# Tuning a minibinder against a HEPN domain-containing protein

We started with a 76-residue minibinder whose first and third helices lay against a largely helical surface of a HEPN domain-containing protein from Enterobacterales. Every structure and binding outcome here was computed, and none was measured.

Target, possibly a single domain: MAKLPFTKQELTRAWRDATAVSNVEARQNPHRLLLFYAVECGLKAVFLTQRNLDIIDEDNAVILSHDLNKIANLVLLPKAQLLPEGVSMKNCNINKTSTPRNCHVSQLNQVWRYGGKLTGPGTITDLMLEQKLLQINAWINKEL

Starting binder: SDDDMSPAERAEYEKLLQQLAQALQSDMSIKEMKKELKRLRKAVKKLKSKRAKRLLRNIESSEKFLSDAEAAEAAQ

Structure prediction before any mutation:
């Protein structure tokens, strides 16, 4: 069963539109989720641009990971700008036991979709990841 | 559209496509990646389907991108 193809123009529009909607003061999780998807669309558009391709076909859909850092490697994003691989949500109580919740960077959309929060001493915060995504978005803008 | 691959070709195609994805997603050096892409290009050339020929062009495009990236860096 084939996945839906998307053009470079559609991906670029999605990147631009989601970036614009996310551009507010004091972002909340829905804005970070939009920024996450904007960066994903933007990196995919850069992939097509670098290879002089017009469309994400079925094969390129396999090549393009759901993991932002893997897409970033595909397009040669500078290593210093990669997102951290692992993050932690605030512990939650399960049967009165404080239970840690470790997340892979590819799960950031789930964290922000379902109201999660990355907080606490010694942890990577939502604001820190927001800033990393903005930096990647600035790089995307130069590449497009 | 309908698959124009035999079951044997389909299995090899999907294996090579996954290897291509892994190579391009990796953090290996450009030199190492170009070597892997050359291996994959030769393997895909043995396949007969229209889809395999499209994958071959995809590999060639990635090889060109990497070569252009090397040339741009050297010109700085």
């Amino acid at each position: 069963m084939a996945k839906l193809p998307f053009t470079k123009q559609e991906l670029t529009r999605a990147w631009r539109d989601a970036t614009a909607v996310s551009n507010v003061e004091a972002r909340q999780n829905p804005h970070r989720l939009l920024l996450f998807y904007a960066v994903e669309c933007g990196l995919k558009a850069v992939f097509l641009t670098q290879r002089n391709l017009d469309i994400i076909d079925e094969d390129n859909a396999v090549i393009l990971s759901h993991d932002l850092n893997k897409i970033a490697n595909l397009v040669l994003l500078p290593k210093a700008q990669l997102l951290p691989e692992g993050v932690s949500m605030k512990n939650c109580n399960i049967n009165k036991t404080s239970t840690p919740r470790n997340c892979h960077v590819s799960q950031l959309n789930q964290v922000w979709r379902y109201g999660g929060k990355l907080t606490g001493p010694g942890t990577i915060t939502d604001l820190m990841l927001e800033q990393k995504l903005l930096q990647i978005n600035a790089w995307i803008n130069k590449e497009l | 559209s309908d698959d124009d691959m035999s079951p044997a070709e389909r299995a090899e195609y999907e294996k090579l496509l996954q290897q291509l994805a892994q190579a391009l997603q990796s953090d290996m050096s450009i030199k190492e990646m170009k070597k892997e892409l050359k291996r994959l290009r030769k393997a895909v050339k043995k396949l007969k389907s229209k889809r395999a020929k499209r994958l071959l062009r995809n590999i060639e495009s990635s090889e060109k991108f990497l070569s252009d990236a090397e040339a741009a860096e050297a010109a700085q």

The binder's first helix rested on target Val62, Ile63 and Leu74, and Ile30 of its second met target Leu76. Its third helix placed Phe65 near that same leucine and paired Arg51 with target Glu58 and Asp59. Each candidate mutated the baseline, the best binder up to that point.

## 1. p.Ser29Glu

Ser29 sat in a binder loop without lasting target contact. Basically, glutamate pushed predicted binding upward, and this became the baseline. Glu29 found no consistent partner either, so the contacts left the gain unexplained.

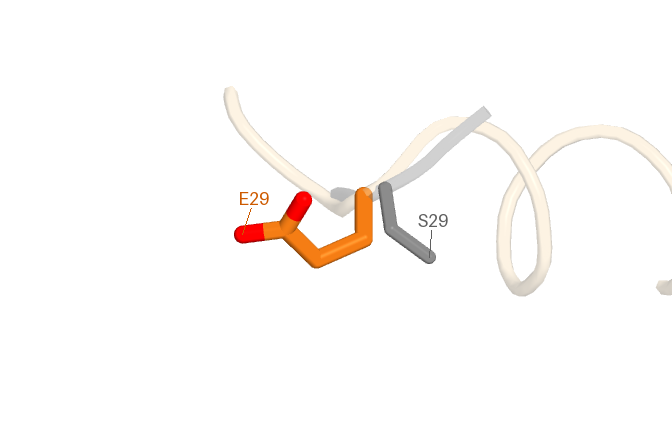
p.Ser29Glu, with the old side chain gray and the new one orange; target residues, blue in the close-ups, are too distant to appear. Here and below, any dashes link polar atoms that lie close in one sampled model; the text follows the consensus of the predictions, so the two can differ.

## 2. p.Gln25Glu

Gln25, in helix 1, touched target Lys70 and Leu74 and hydrogen-bonded to the Ile63 backbone and, through its own backbone, to Asn73. The verdict was a large predicted loss. No reliable complex emerged. Glutamate lacks glutamine's side-chain hydrogen-bond donor, which the target backbone probably needed.

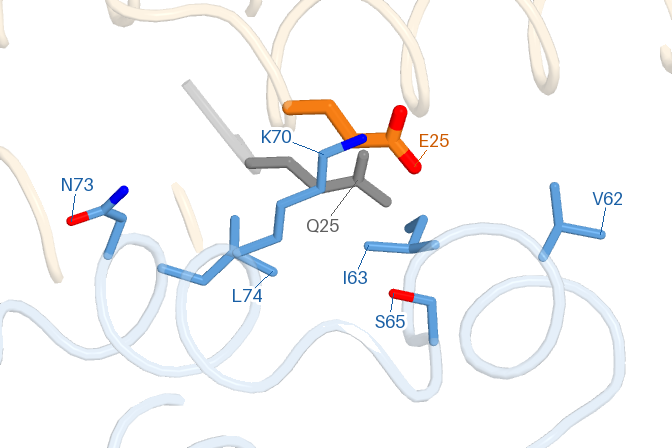
p.Gln25Glu beside target Ile63, Lys70, Asn73 and Leu74.

## 3. p.Leu66Ala

Leu66, in helix 3, leaned against target Leu76. When it became alanine, predicted binding went far down. The binder could not be placed with confidence, perhaps because a methyl group was too small to maintain the hydrophobic packing.

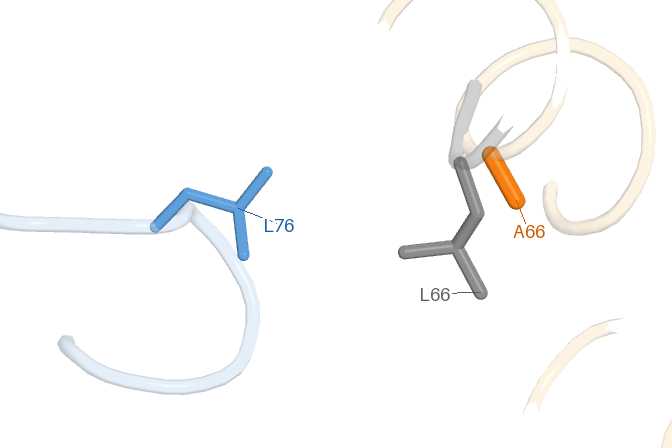
p.Leu66Ala beside target Leu76.

## 4. p.Tyr13His

Tyr13, in helix 1, hydrogen-bonded to target Asp59. Histidine pushed predicted binding upward and joined the baseline. It kept that bond, while binder Arg51 gained packing against Asp59. The smaller ring may have let the two share the aspartate more comfortably.

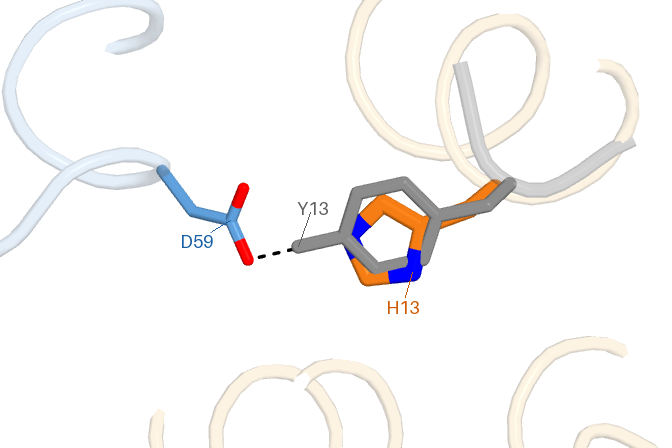
p.Tyr13His beside target Asp59.

## 5. p.Leu24His/p.Leu55Lys/p.Ser62Glu

Leu24, in helix 1, touched target Leu74; in helix 3, Leu55 touched target Asp59 and Ser62 hydrogen-bonded to target Arg51. The verdict on the trio was a large predicted loss. The binding mode became uncertain. Giving up two hydrophobic leucines was a plausible cause, though no mutation was isolated.

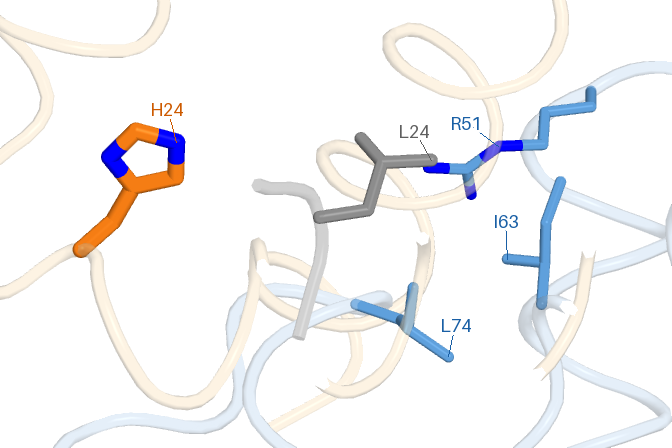
p.Leu24His, overlaid on the earlier pose, beside target Arg51, Ile63 and Leu74.

## 6. p.Leu24Glu

Here Leu24, the neighbor of target Leu74, changed alone. With glutamate there, predicted binding fell steeply. Glu24 still reached Leu74 and binder Ser61 gained a hydrogen bond to the target's Arg51 backbone, but binder Gln25 lost its bond to target Asn73. Pressing a charge against a hydrophobic patch was probably costly.

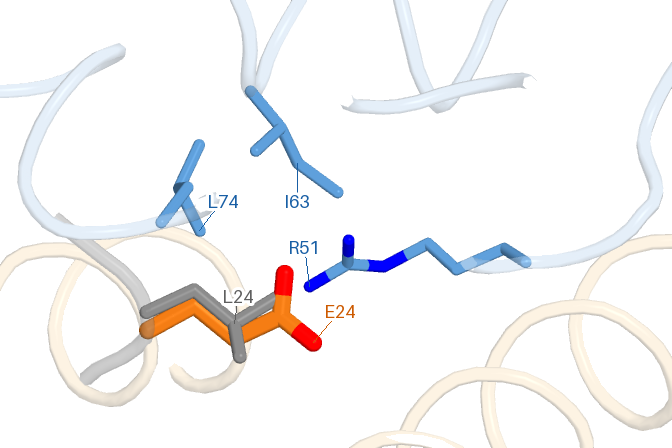
p.Leu24Glu beside target Arg51, Ile63 and Leu74.

## 7. p.Ser26Asp

Ser26, in the loop after helix 1, only grazed target Asn73. Basically, aspartate pushed predicted binding downward. Asp26 had no persistent target contact, but losing so faint a touch hardly explained the decline.

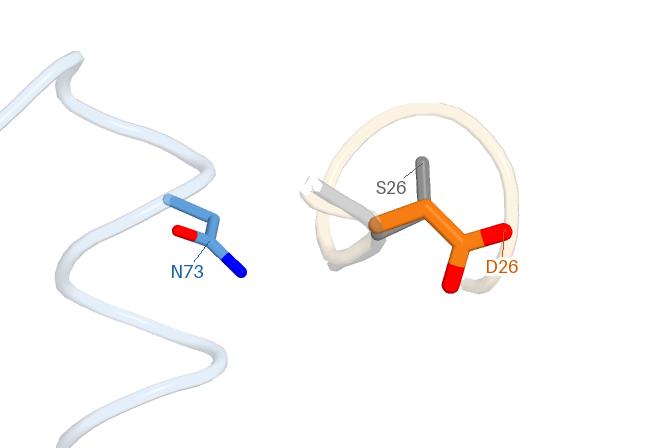
p.Ser26Asp beside target Asn73.

## 8. p.Ala21Gly/p.Leu24Asp/p.Phe65Tyr

Ala21 and Leu24 met target Ile63 and Leu74, respectively, while Phe65 covered target Gln50, Arg51, Val75 and Leu76. The verdict was a heavy predicted loss. No trustworthy arrangement appeared. Glycine can destabilize a helix, and the other two mutations added polarity at hydrophobic contacts, so any could have contributed.

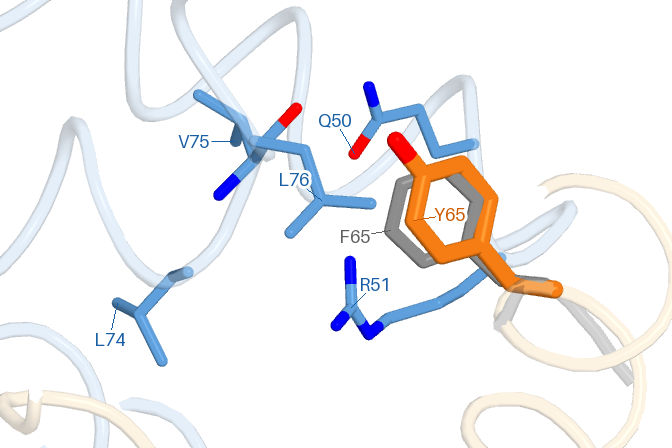
p.Phe65Tyr, overlaid on the earlier pose, beside target Gln50, Arg51, Val75 and Leu76.

## 9. p.Met33Lys/p.Ser61Thr/p.Ser62Asp

Met33, in helix 2, had no regular partner; Ser61 touched target Arg51, and Ser62 hydrogen-bonded to it. When all three changed, predicted binding went up, and all entered the baseline.

Lys33 hydrogen-bonded to the target's Asn73 backbone. Thr61 stayed against target Arg51, Asp62 formed a salt bridge with it, and binder Leu24 now also reached target Ile63. The new polar pairings plausibly helped, but the credit belonged to the set.

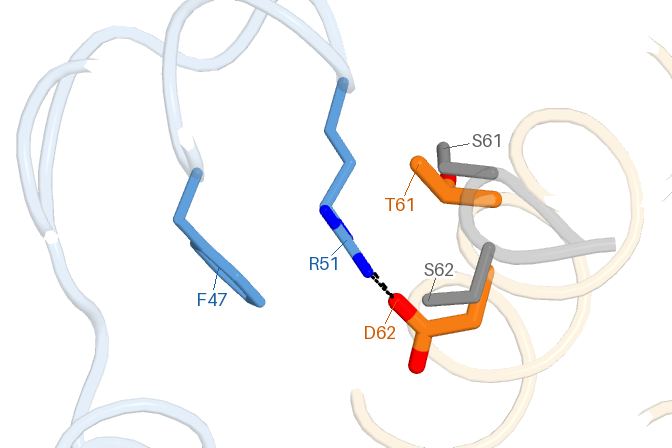
p.Ser61Thr/p.Ser62Asp beside target Phe47 and Arg51.

## 10. p.Ala21Tyr/p.Arg54Tyr/p.Leu66Ile

Ala21 faced target Ile63, Arg54 in helix 3 formed a salt bridge with target Glu58, and Leu66 by now only brushed target Leu76. Together, the mutations pushed predicted binding sharply downward.

Tyr21 touched target Val62 and Ile63, Tyr54 hydrogen-bonded to target Asp57, and Ile66 met target Leu76. However, binder His13 and Leu17 both lost target Asp59, and Leu17 also lost Val62. The bulky Tyr21 may have wedged helix 1 away, although the missing salt bridge could also have mattered.

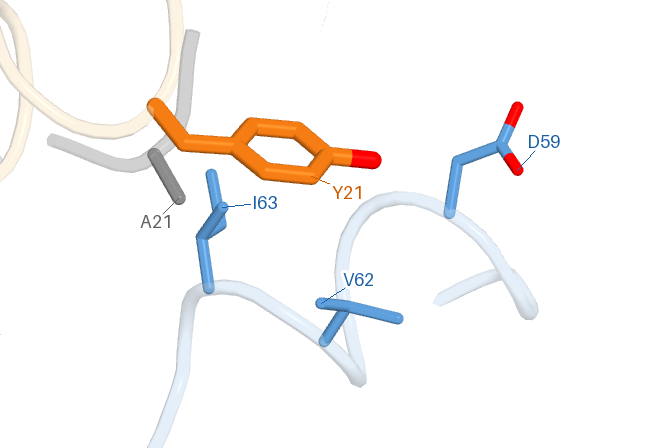
p.Ala21Tyr beside target Asp59, Val62 and Ile63.

## 11. p.Ser26Thr

We returned to Ser26 and its glancing contact with target Asn73. The verdict on threonine was a large predicted loss. The binder adopted a different pose, with Thr26 skimming target Asp59. Since aspartate also hurt, serine may have suited the loop's shape; the contacts offered little explanation.

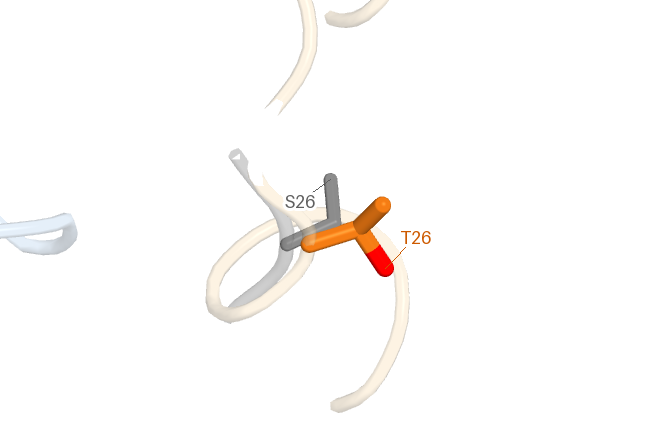
p.Ser26Thr, with the old binder overlaid on the new pose and no target residue close enough to draw.

## 12. p.Leu17Gln/p.Leu24Gly/p.Leu66Thr

Leu17, in helix 1, lay across target Asp59, Val62 and Ile63; Leu24 spanned target Ile63 and Leu74; Leu66 grazed target Leu76. When all three were replaced, predicted binding dropped steeply. No dependable complex formed, presumably because so much hydrophobic surface disappeared at once.

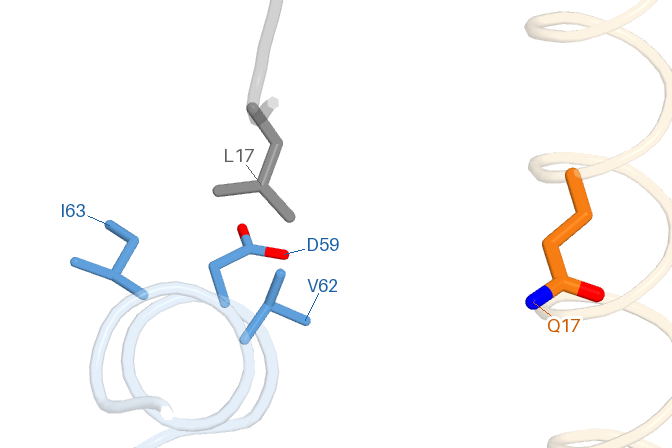
p.Leu17Gln, overlaid on the earlier pose, beside target Asp59, Val62 and Ile63.

## 13. p.Gln25Pro/p.Arg54Lys/p.Leu66Gly

Gln25 bonded to target Ile63 and Asn73, Arg54 paired with target Glu58, and Leu66 lightly touched target Leu76. Basically, this set pushed predicted binding far downward. The placement became unreliable. Proline and glycine both tend to disrupt helices, and the milder lysine mutation could not be judged separately.

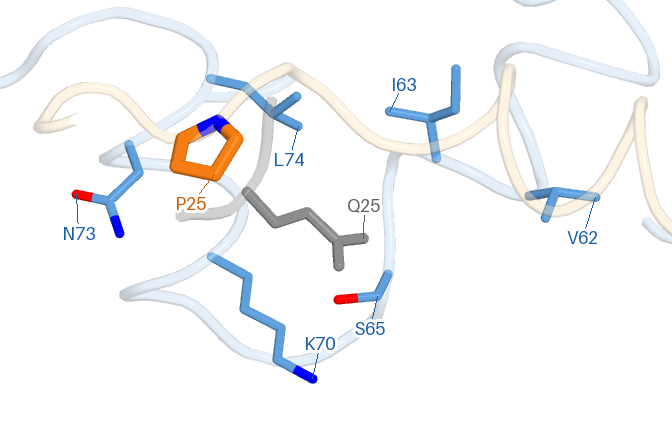
p.Gln25Pro, overlaid on the earlier pose, beside target Ile63, Lys70, Asn73 and Leu74.

## 14. p.Leu55Asn

Leu55 rested against target Asp59. The verdict on asparagine was a large predicted loss. No convincing pose remained. Despite its charged neighbor, leucine may have been needed for nonpolar packing or helix stability, which would also fit the earlier loss involving lysine here.

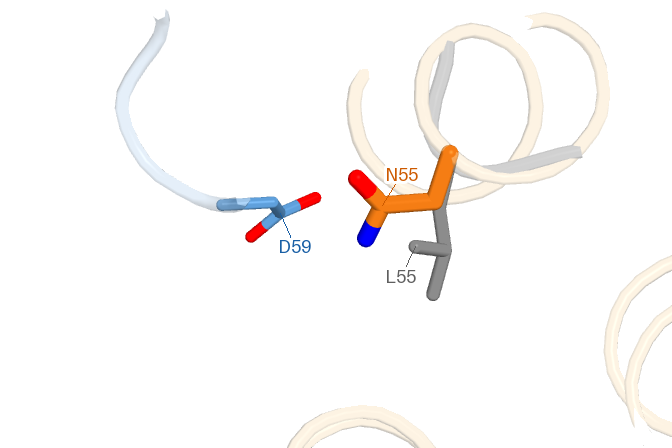
p.Leu55Asn, overlaid on the earlier pose, beside target Asp59.

## 15. p.Asn58Leu

Asn58, in helix 3, hydrogen-bonded to target Asp57 in this baseline. With leucine there, predicted binding went far down. The binder shifted pose, bringing Leu58 against target Gln50 and Leu76. The polar bond had probably helped hold the helix in register.

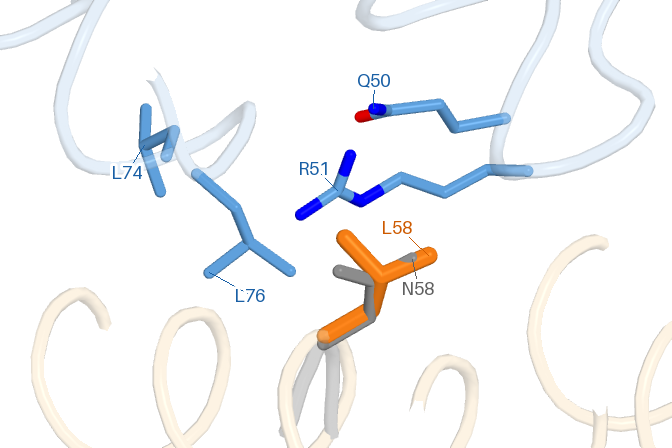
p.Asn58Leu, with the old binder overlaid on the new pose, beside target Gln50, Arg51, Leu74 and Leu76.

## 16. p.Gln18Leu/p.Asn58Gly/p.Phe65Ala

Gln18, in helix 1, brushed target Val62; Asn58 bonded to target Asp57; Phe65 spanned target Gln50, Arg51, Val75 and Leu76. The combination pushed predicted binding strongly downward.

Leu18, Gly58 and Ala65 merely grazed target Val62, Arg51 and Leu76, respectively. Binder Ser26 gained a backbone hydrogen bond to target Asn73, but binder Leu20 and Leu24 lost target Ile63, and Ile30 lost target Leu76. Removing both the ring and the polar anchor probably loosened the wider interface.

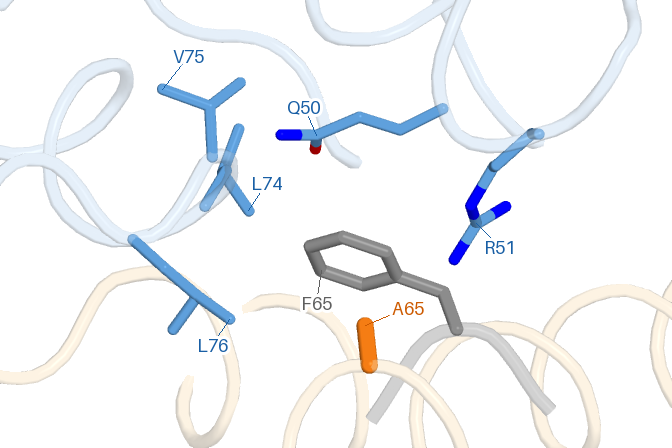
p.Phe65Ala beside target Gln50, Arg51, Val75 and Leu76.

## What the predictions favored

The best design was candidate 9, carrying p.Tyr13His/p.Ser29Glu/p.Met33Lys/p.Ser61Thr/p.Ser62Asp. Its predicted binding was far better than the start's, and its interface was modelled confidently. In this complex, binder Glu29 did form a salt bridge, with target Lys79.

Final binder: SDDDMSPAERAEHEKLLQQLAQALQSDMEIKEKKKELKRLRKAVKKLKSKRAKRLLRNIETDEKFLSDAEAAEAAQ

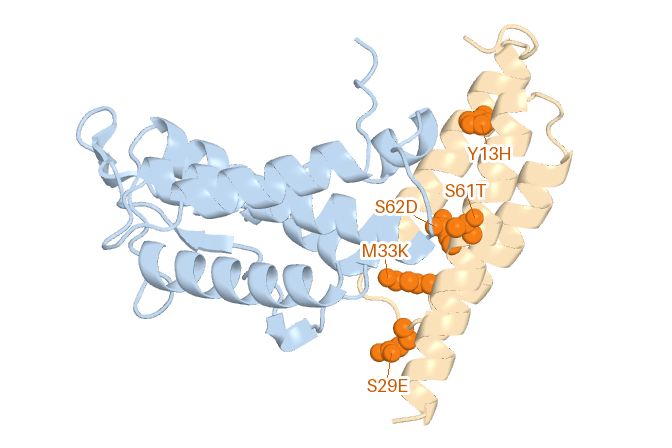
The final complex, with the target pale blue, the binder pale orange and the changed side chains as orange spheres.

The predictions favored a hydrophobic center. Binder Leu17, Leu20, Ala21 and Leu24 covered target Val62, Ile63 and Leu74, while Ile30 and Phe65 met target Leu76. Single mutations supported keeping leucine at binder positions 24, 55 and 66; the case for a small residue at 21 and phenylalanine at 65 rested on combined changes.

Around that center, they favored matched polar partners: binder Gln25 and Lys33 for the target's backbone, His13 and Asn58 for target Asp59 and Asp57, arginines at 51 and 54 for target Glu58, and Asp62 for target Arg51. They argued against charging the hydrophobic face, shrinking its large side chains, replacing binder Gln25, Ser26 or Asn58, and, more tentatively, putting glycine or proline into the contacting helices.